Reshaping a helical minibinder for a heavy metal-associated domain

Our target is a heavy metal-associated domain-containing protein from an uncultured Gilvimarinus species, and the sequence we use may be just one domain of it. The site combines helical surface, the edge of a strand and neighbouring loops. Facing it is a helical minibinder of 91 residues.

The target sequence: MNNDIVSNTTEVKARGCCCAKPSQAKAGGGSSPSTDKDTPVYKLSVKGAHCGGCKARIEQALSSVAGVTGATMDLESGIALVSGSVAAEALLEALDGANYSASIID

The starting binder: SFMALMRMRRILRRKRRNMERLREEVKRIESVEELRERRVNLIGNYEFIDEQFKKLSPEDQQVVRDLVNDVLDLIMEIIMLVEDLIEELQQ

Co-folded model of the target and the binder:
């Protein structure tokens, strides 16, 4: 019996509405603020993460925390890198719920 | 500091609850390979807790020793359960 998986990406096809016709419009200061919203990168040393499925589980747990914008686990080094506006404790708690113990590295 | 110890106790209590849940979950695993992965993970959890405990001063160790031992004993119990389950599946 197959699991029916609800698509978690309900991409509504937005009606693309180009507001600006290209070209010779007045030279407006299109303000394209280059925001580099930089959020700190946390490095987490994760113990016991040696299995092939551990990368996906760890990345999923970290990505589920509100405020996380990126999470990547490197099984060889045992280090996960997390970016986002998020408290370190929330990351450690999420990993603990997935049964991984971790600590913050400088 | 006192706040760091309170945080550690909260983390250890949560770890105990998570491990109690895992203890029931491993009984449903029918794959030897998955059980072996769980064993490696459990050893890692044991080592992590032991290392964090050893970094504490002797005074702070006394504050959390009983809770740390409860969690380490539970992890060891689950490791032994996983080893028994592997043996049963390999017969």
């Amino acid at each position: 019996m197959n699991n029916d998986i609800v698509s978690n990406t309900t991409e509504v096809k937005a009606r693309g509405c180009c507001c600006a016709k290209p070209s010779q419009a007045k030279a407006g200061g299109g303000s394209s603020p280059s925001t580099d919203k930089d959020t700190p990168v946390y490095k987490l040393s994760v113990k016991g993460a040696h299995c092939g499925g551990c990368k996906a589980r760890i990345e999923q747990a970290l990505s589920s925390v509100a405020g996380v914008t990126g999470a990547t686990m490197d099984l060889e080094s045992g280090i996960a890198l997390v970016s986002g506006s998020v408290a370190a404790e929330a990351l450690l708690e999420a990993l603990d719920g997935a049964n991984y113990s971790a600590s913050i590295i400088d | 500091s006192f706040m760091a110890l309170m945080r550690m106790r909260r983390i250890l209590r949560r770890k105990r609850r998570n491990m109690e849940r895992l203890r029931e979950e491993v009984k449903r695993i029918e794959s030897v390979e998955e059980l072996r992965e769980r064993r490696v993970n459990l050893i890692g959890n044991y080592e992590f807790i032991d290392e964090q405990f050893k970094k504490l001063s002797p005074e702070d160790q006394q504050v959390v020793r009983d809770l740390v031992n409860d969690v380490l004993d539970l992890i060891m119990e689950i490791i032994m359960l996983v080893e028994d389950l592997i043996e049963e599946l390999q017969q």

Every structure and binding effect here is a model prediction, and experiments might tell a different story.

At the outset, the binder's first helix brings R7 to the target's E89, R14 and K15 to its D96 through salt bridges, and N18 to D96 through hydrogen bonds. The second helix runs past the target's loop at H50 and C51, its stretch from N99 to S103, and its K47. A script picks the changes, and each variant is made from and compared with the best design so far, which we call the parent.

1. We begin with R10->K and L22->E, both in the binder's first helix. R10 has no lasting contact with the target, and L22 just grazes the target's N99. The variant ranks lower than the parent, so we keep the starting design. It cannot be placed on the target with confidence. A new charge near N99 may be unwelcome, but we cannot separate the two changes.

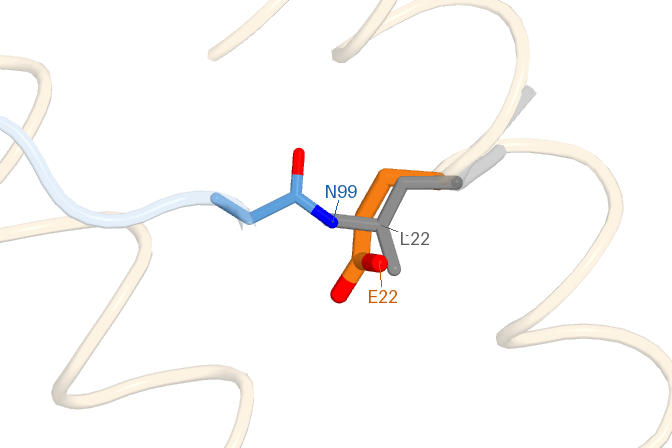
L22->E beside the target's N99, with the variant laid onto the parent's pose; the old side chain is gray, the new one orange and the target's residues blue. In every panel, a dashed line is a polar contact in that particular model; some don't hold up in repeat predictions, and the text doesn't count them.

2. Now take E37->A with N45->T, in the second helix. E37 rests against the target's C51, while N45 hydrogen-bonds to the backbone of N99 and to S101. This variant scores far below the parent, and its position on the target is uncertain. Both side chains get shorter and may no longer reach their partners; either could be responsible.

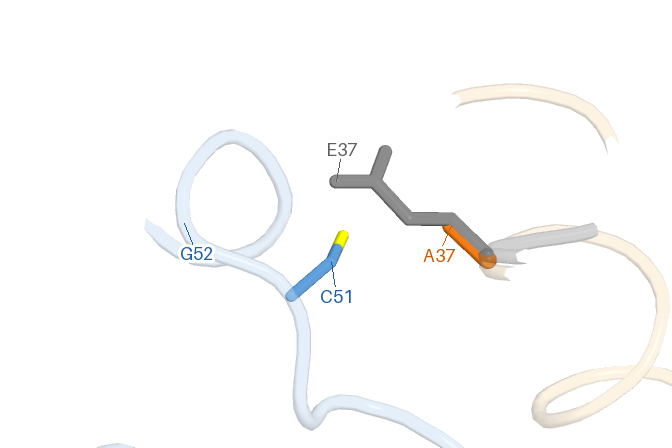
E37->A near the target's C51 and G52, with the variant laid onto the parent's pose.

3. F48->Y adds a hydroxyl to a second-helix ring that lies across the target's K47, S101, A102 and S103. The result is expected to be a much weaker binder, with no reliable placement. Perhaps the hydroxyl at the ring's tip lands where it has no partner, though we have no trustworthy structure to check that against.

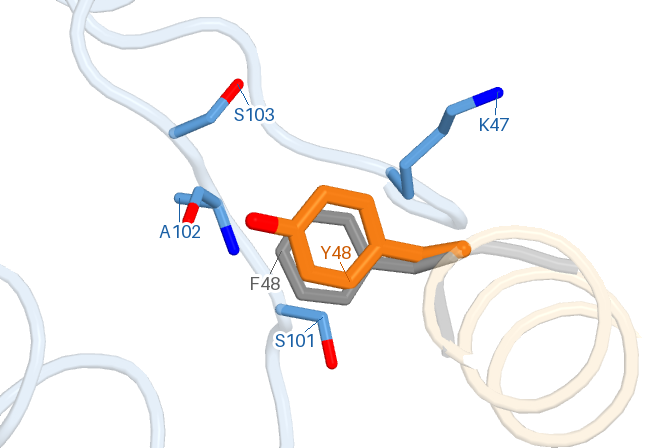
F48->Y among the target's K47, S101, A102 and S103, with the variant laid onto the parent's pose.

4. Here L22->H comes with E51->Q. L22 brushes the target's N99, and E51, in the second helix, forms a salt bridge with the target's K47. The pair ranks far lower, and the modelled complex is unreliable. Neutral glutamine cannot keep the charge pairing, which is a plausible cost, but the histidine may contribute too.

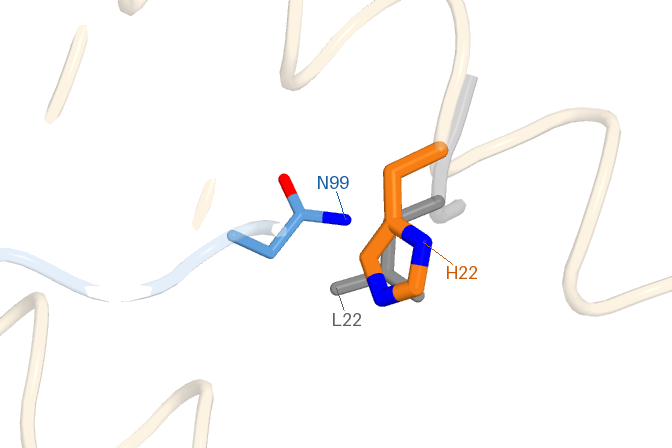
L22->H beside the target's N99.

5. R39->L replaces a charged second-helix residue that makes no regular contact with the target. The variant scores above the parent and takes its place. L39 does not engage the target either, and the binder's F48 actually loses touch with the target's S103. The contacts do not explain the gain; leucine may help the binder's own fold, but that is a guess.

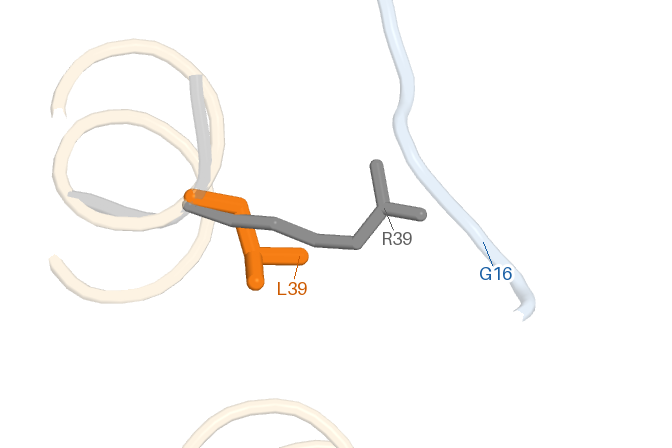
R39->L and the target's G16, with the old binder laid onto the new pose.

6. In the third helix, M76->Q makes a greasy side chain polar at a position with no consistent partner on the target. It ranks about level with the parent, which we retain. The binder shifts on the target, but Q76 finds no consistent partner either, suggesting that the interface asks little of this position.

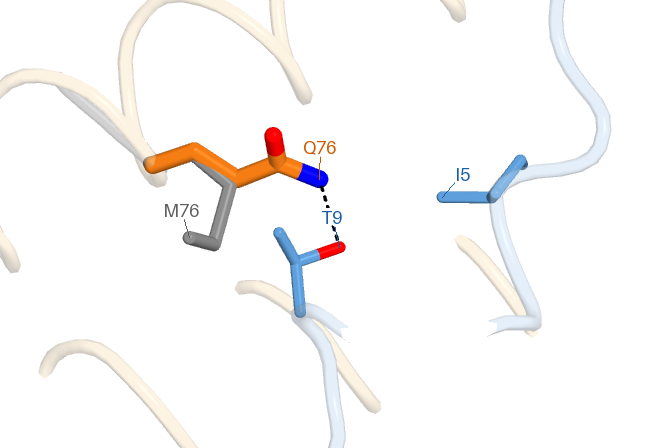
M76->Q and the target's I5 and T9, with the old binder laid onto the new pose.

7. Consider R38->H together with E83->K. The binder's R38 sits close to the target's R57, positive near positive, while E83 in the third helix stays clear of the target. We get a variant that scores far below the parent and has no dependable docking. Easing that repulsion might seem helpful, but any benefit is outweighed, and the contacts do not tell us by what.

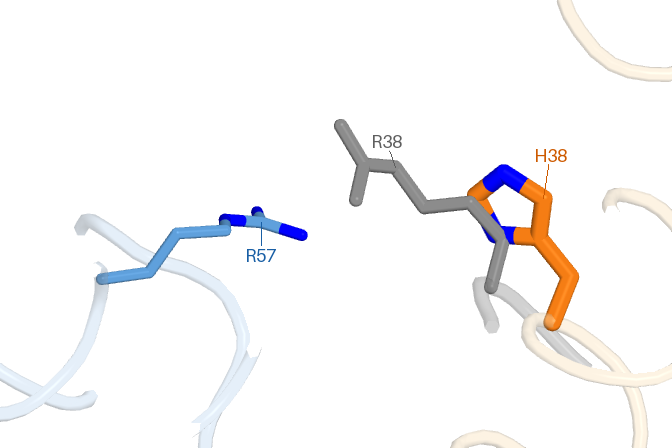
R38->H near the target's R57.

8. M19->H and I79->V arrive together. In the first helix, M19 leans on the target's N99; in the third, I79 has no settled contact with it or any other target residue. This is expected to be a much weaker binder, and its placement is doubtful. A stiff, polar ring may fit poorly against N99, or the smaller valine may loosen the binder's fold.

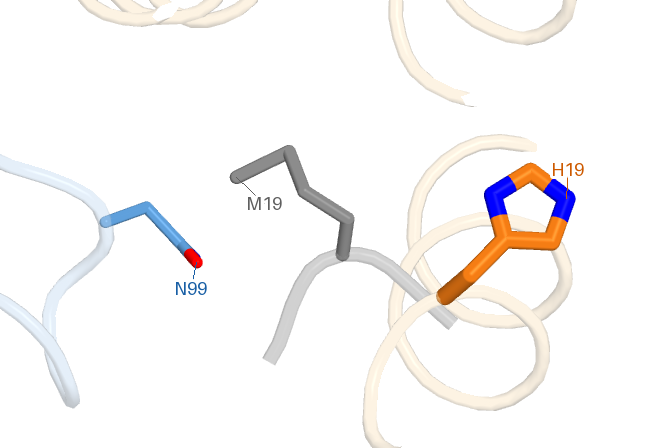
M19->H beside the target's N99, with the variant laid onto the parent's pose.

9. The changes here are L22->I and M76->F. In this parent L22 lies against the target's N99, and M76 is off the interface. The variant ranks far lower, with no convincing bound arrangement. Staying hydrophobic is apparently not enough. Every replacement of L22 has fared poorly, but always alongside another change, so the case for leucine is circumstantial.

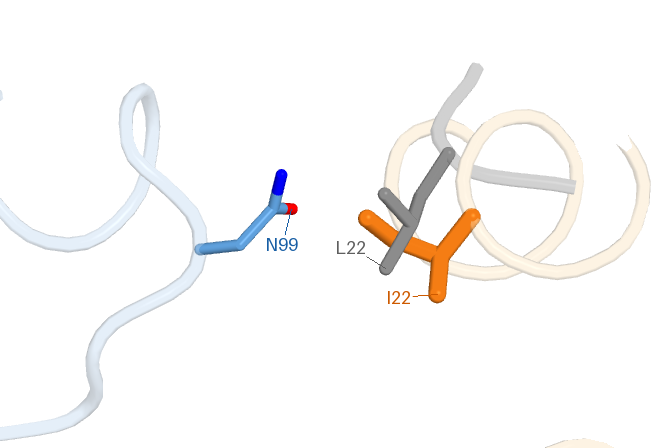
L22->I beside the target's N99.

10. N18->D turns an amide in the first helix into an acid. N18 sits against the target's D96 and hydrogen-bonds to both its side chain and its backbone. The variant scores far below the parent and cannot be docked reliably. Aspartate has almost the same shape, so the likely trouble is chemical: it removes a hydrogen-bond donor and sets one negative charge beside another.

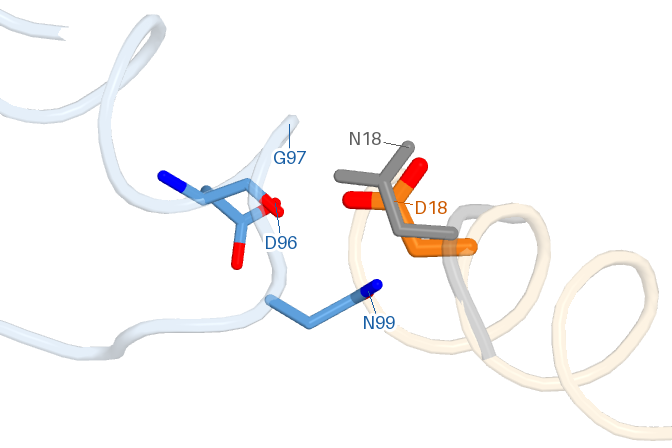
N18->D near the target's D96, G97 and N99, with the variant laid onto the parent's pose.

11. E51->K reverses the charge on the residue that pairs with the target's K47. We expect a much weaker binder from this one, and its position on the target is unresolved. Attraction presumably turns into repulsion. Together with the earlier variant carrying glutamine, this argues for an acid here.

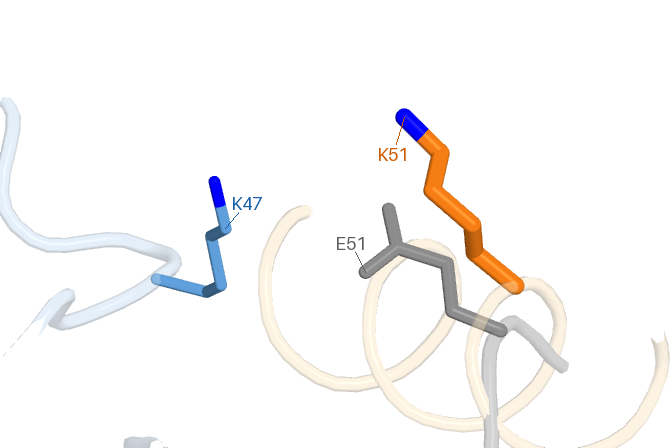
E51->K opposite the target's K47.

12. E37->Q keeps the size of the side chain and removes its charge. In the current parent, E37 touches the target's C51, hydrogen-bonds to the backbone of G53 and makes a salt bridge with R57. The variant ranks lower. Q37 keeps only the C51 contact, so the carboxylate seems to be what holds the polar partners.

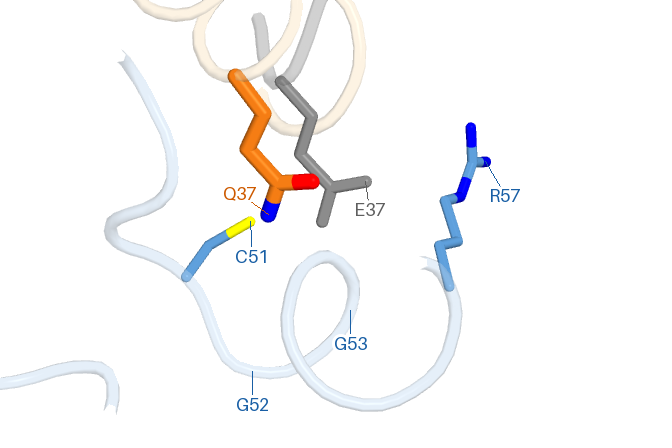
E37->Q with the target's C51, G52, G53 and R57.

13. At the same position, E37->W offers a large aromatic ring in place of the acid that meets the target's C51, G53 and R57. It scores below the parent. The binder moves, and W37 settles against the target's C51 and C54, without the links to G53 and R57. Nonpolar contact probably does not repay their loss, and alanine, glutamine and tryptophan all lack the charge.

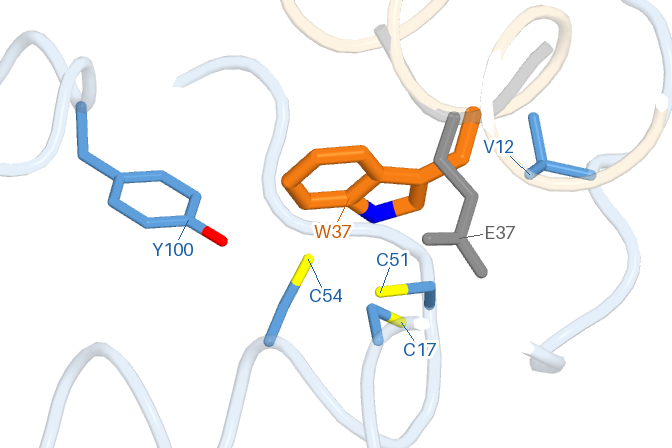
W37 replacing E37 near the target's C51, C54 and Y100, with the old binder laid onto the new pose.

14. N41->Q lengthens a second-helix amide by one carbon. In the parent, N41 simply rests on the target's Y100. The variant is expected to be a much stronger binder, and it becomes our parent. Q41 hydrogen-bonds to the backbone of the target's A98 and N99 while lying against N99 and Y100. The added reach likely lets the amide meet that backbone, outweighing the loss of the binder's R14 salt bridge to E93 and its F48 contact with A102.

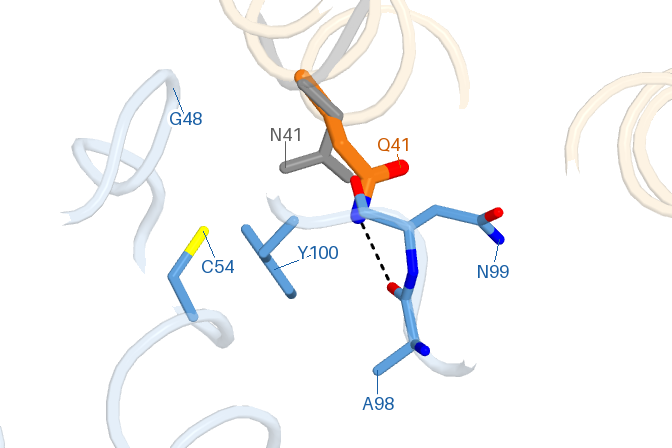
N41->Q with the target's A98, N99 and Y100.

15. We pair F48->W with E83->L. By now F48 touches only the target's S101, and E83 remains away from the interface. This variant ranks higher, and both changes carry forward. The binder shifts, and W48 spreads over the target's K47, S101 and A102, with hydrogen bonds to the A102 backbone and to S103. The binder's K15 also settles against D96, while L83 stays off the target. Tryptophan's broad ring and NH may suit this strand in a way tyrosine's hydroxyl does not, but the parents differ, and no variant separates W48 from L83.

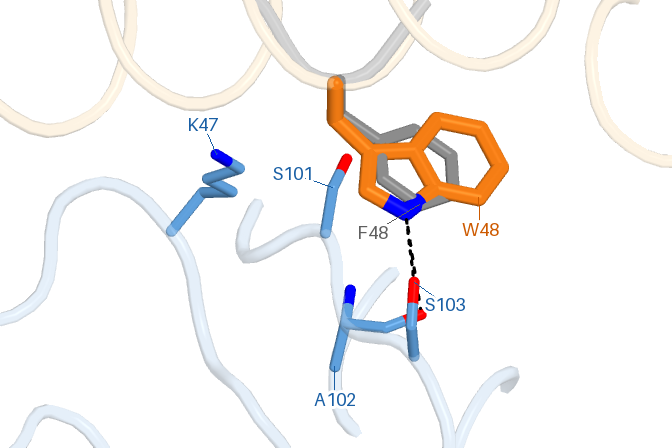
F48->W with the target's K47, S101, A102 and S103.

16. M19->V puts a short, branched side chain where methionine leans on the target's N99. The variant scores about the same as the parent, and we do not adopt it. V19 only skims N99, but the binder's R21 and N45 gain hydrogen bonds to the backbone of the target's G97 and S101, respectively. These effects may offset each other.

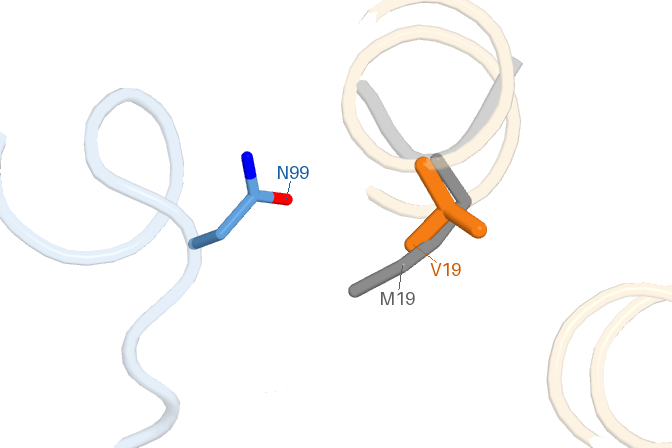
M19->V beside the target's N99, with the old binder laid onto the new pose.

17. N45->D places an acid where the amide hydrogen-bonds to the target's N99 backbone and S101. It ranks far lower, and the complex can no longer be modelled with confidence. Aspartate cannot donate a hydrogen bond, and the threonine tried earlier is shorter, so this spot probably needs both a donor and enough reach.

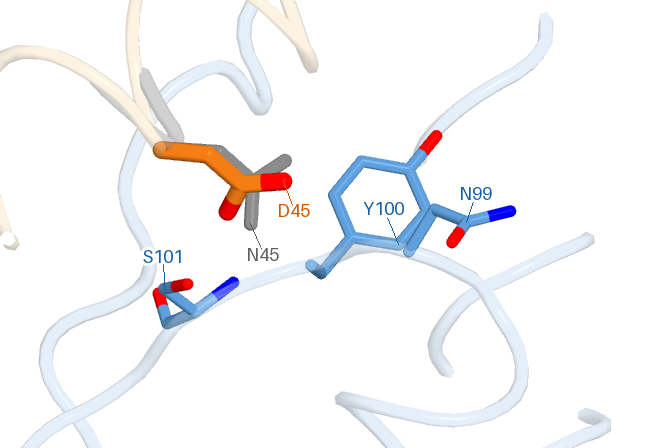
N45->D near the target's N99, Y100 and S101, with the variant laid onto the parent's pose.

The best design overall is variant 15, carrying R39->L, N41->Q, F48->W and E83->L. It ranks far higher than the start, and its predicted interface is confident.

Its sequence: SFMALMRMRRILRRKRRNMERLREEVKRIESVEELRERLVQLIGNYEWIDEQFKKLSPEDQQVVRDLVNDVLDLIMEIIMLVLDLIEELQQ

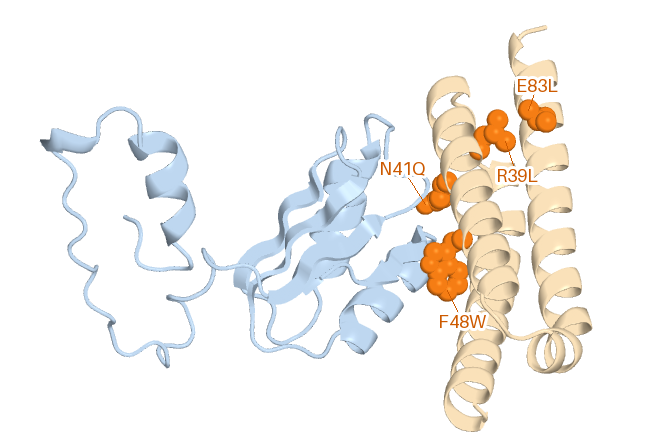
The whole final complex, with the target pale blue, the binder pale orange and the side chains that differ from the start as orange spheres.

So what does this target want? The predictions favor neutral amides along its D96 to S101 stretch: the binder's N18 at D96, Q41 reaching the backbone around A98, and N45 at N99 and S101. They favor acids at binder positions 37 and 51, facing the target's G53 and R57 region and its K47. At position 48 they favor tryptophan against the strand, although it was tested only with L83.

The binder's R7, R14 and K15 complement the target's acidic helix but were never varied. Position 19 tolerates valine, L22 is prudent to keep, and leucine at 39 helps for reasons the contacts leave open. The predictions argue against acids at 18 or 45, removing the charge at 37, lysine at 51 and tyrosine at 48.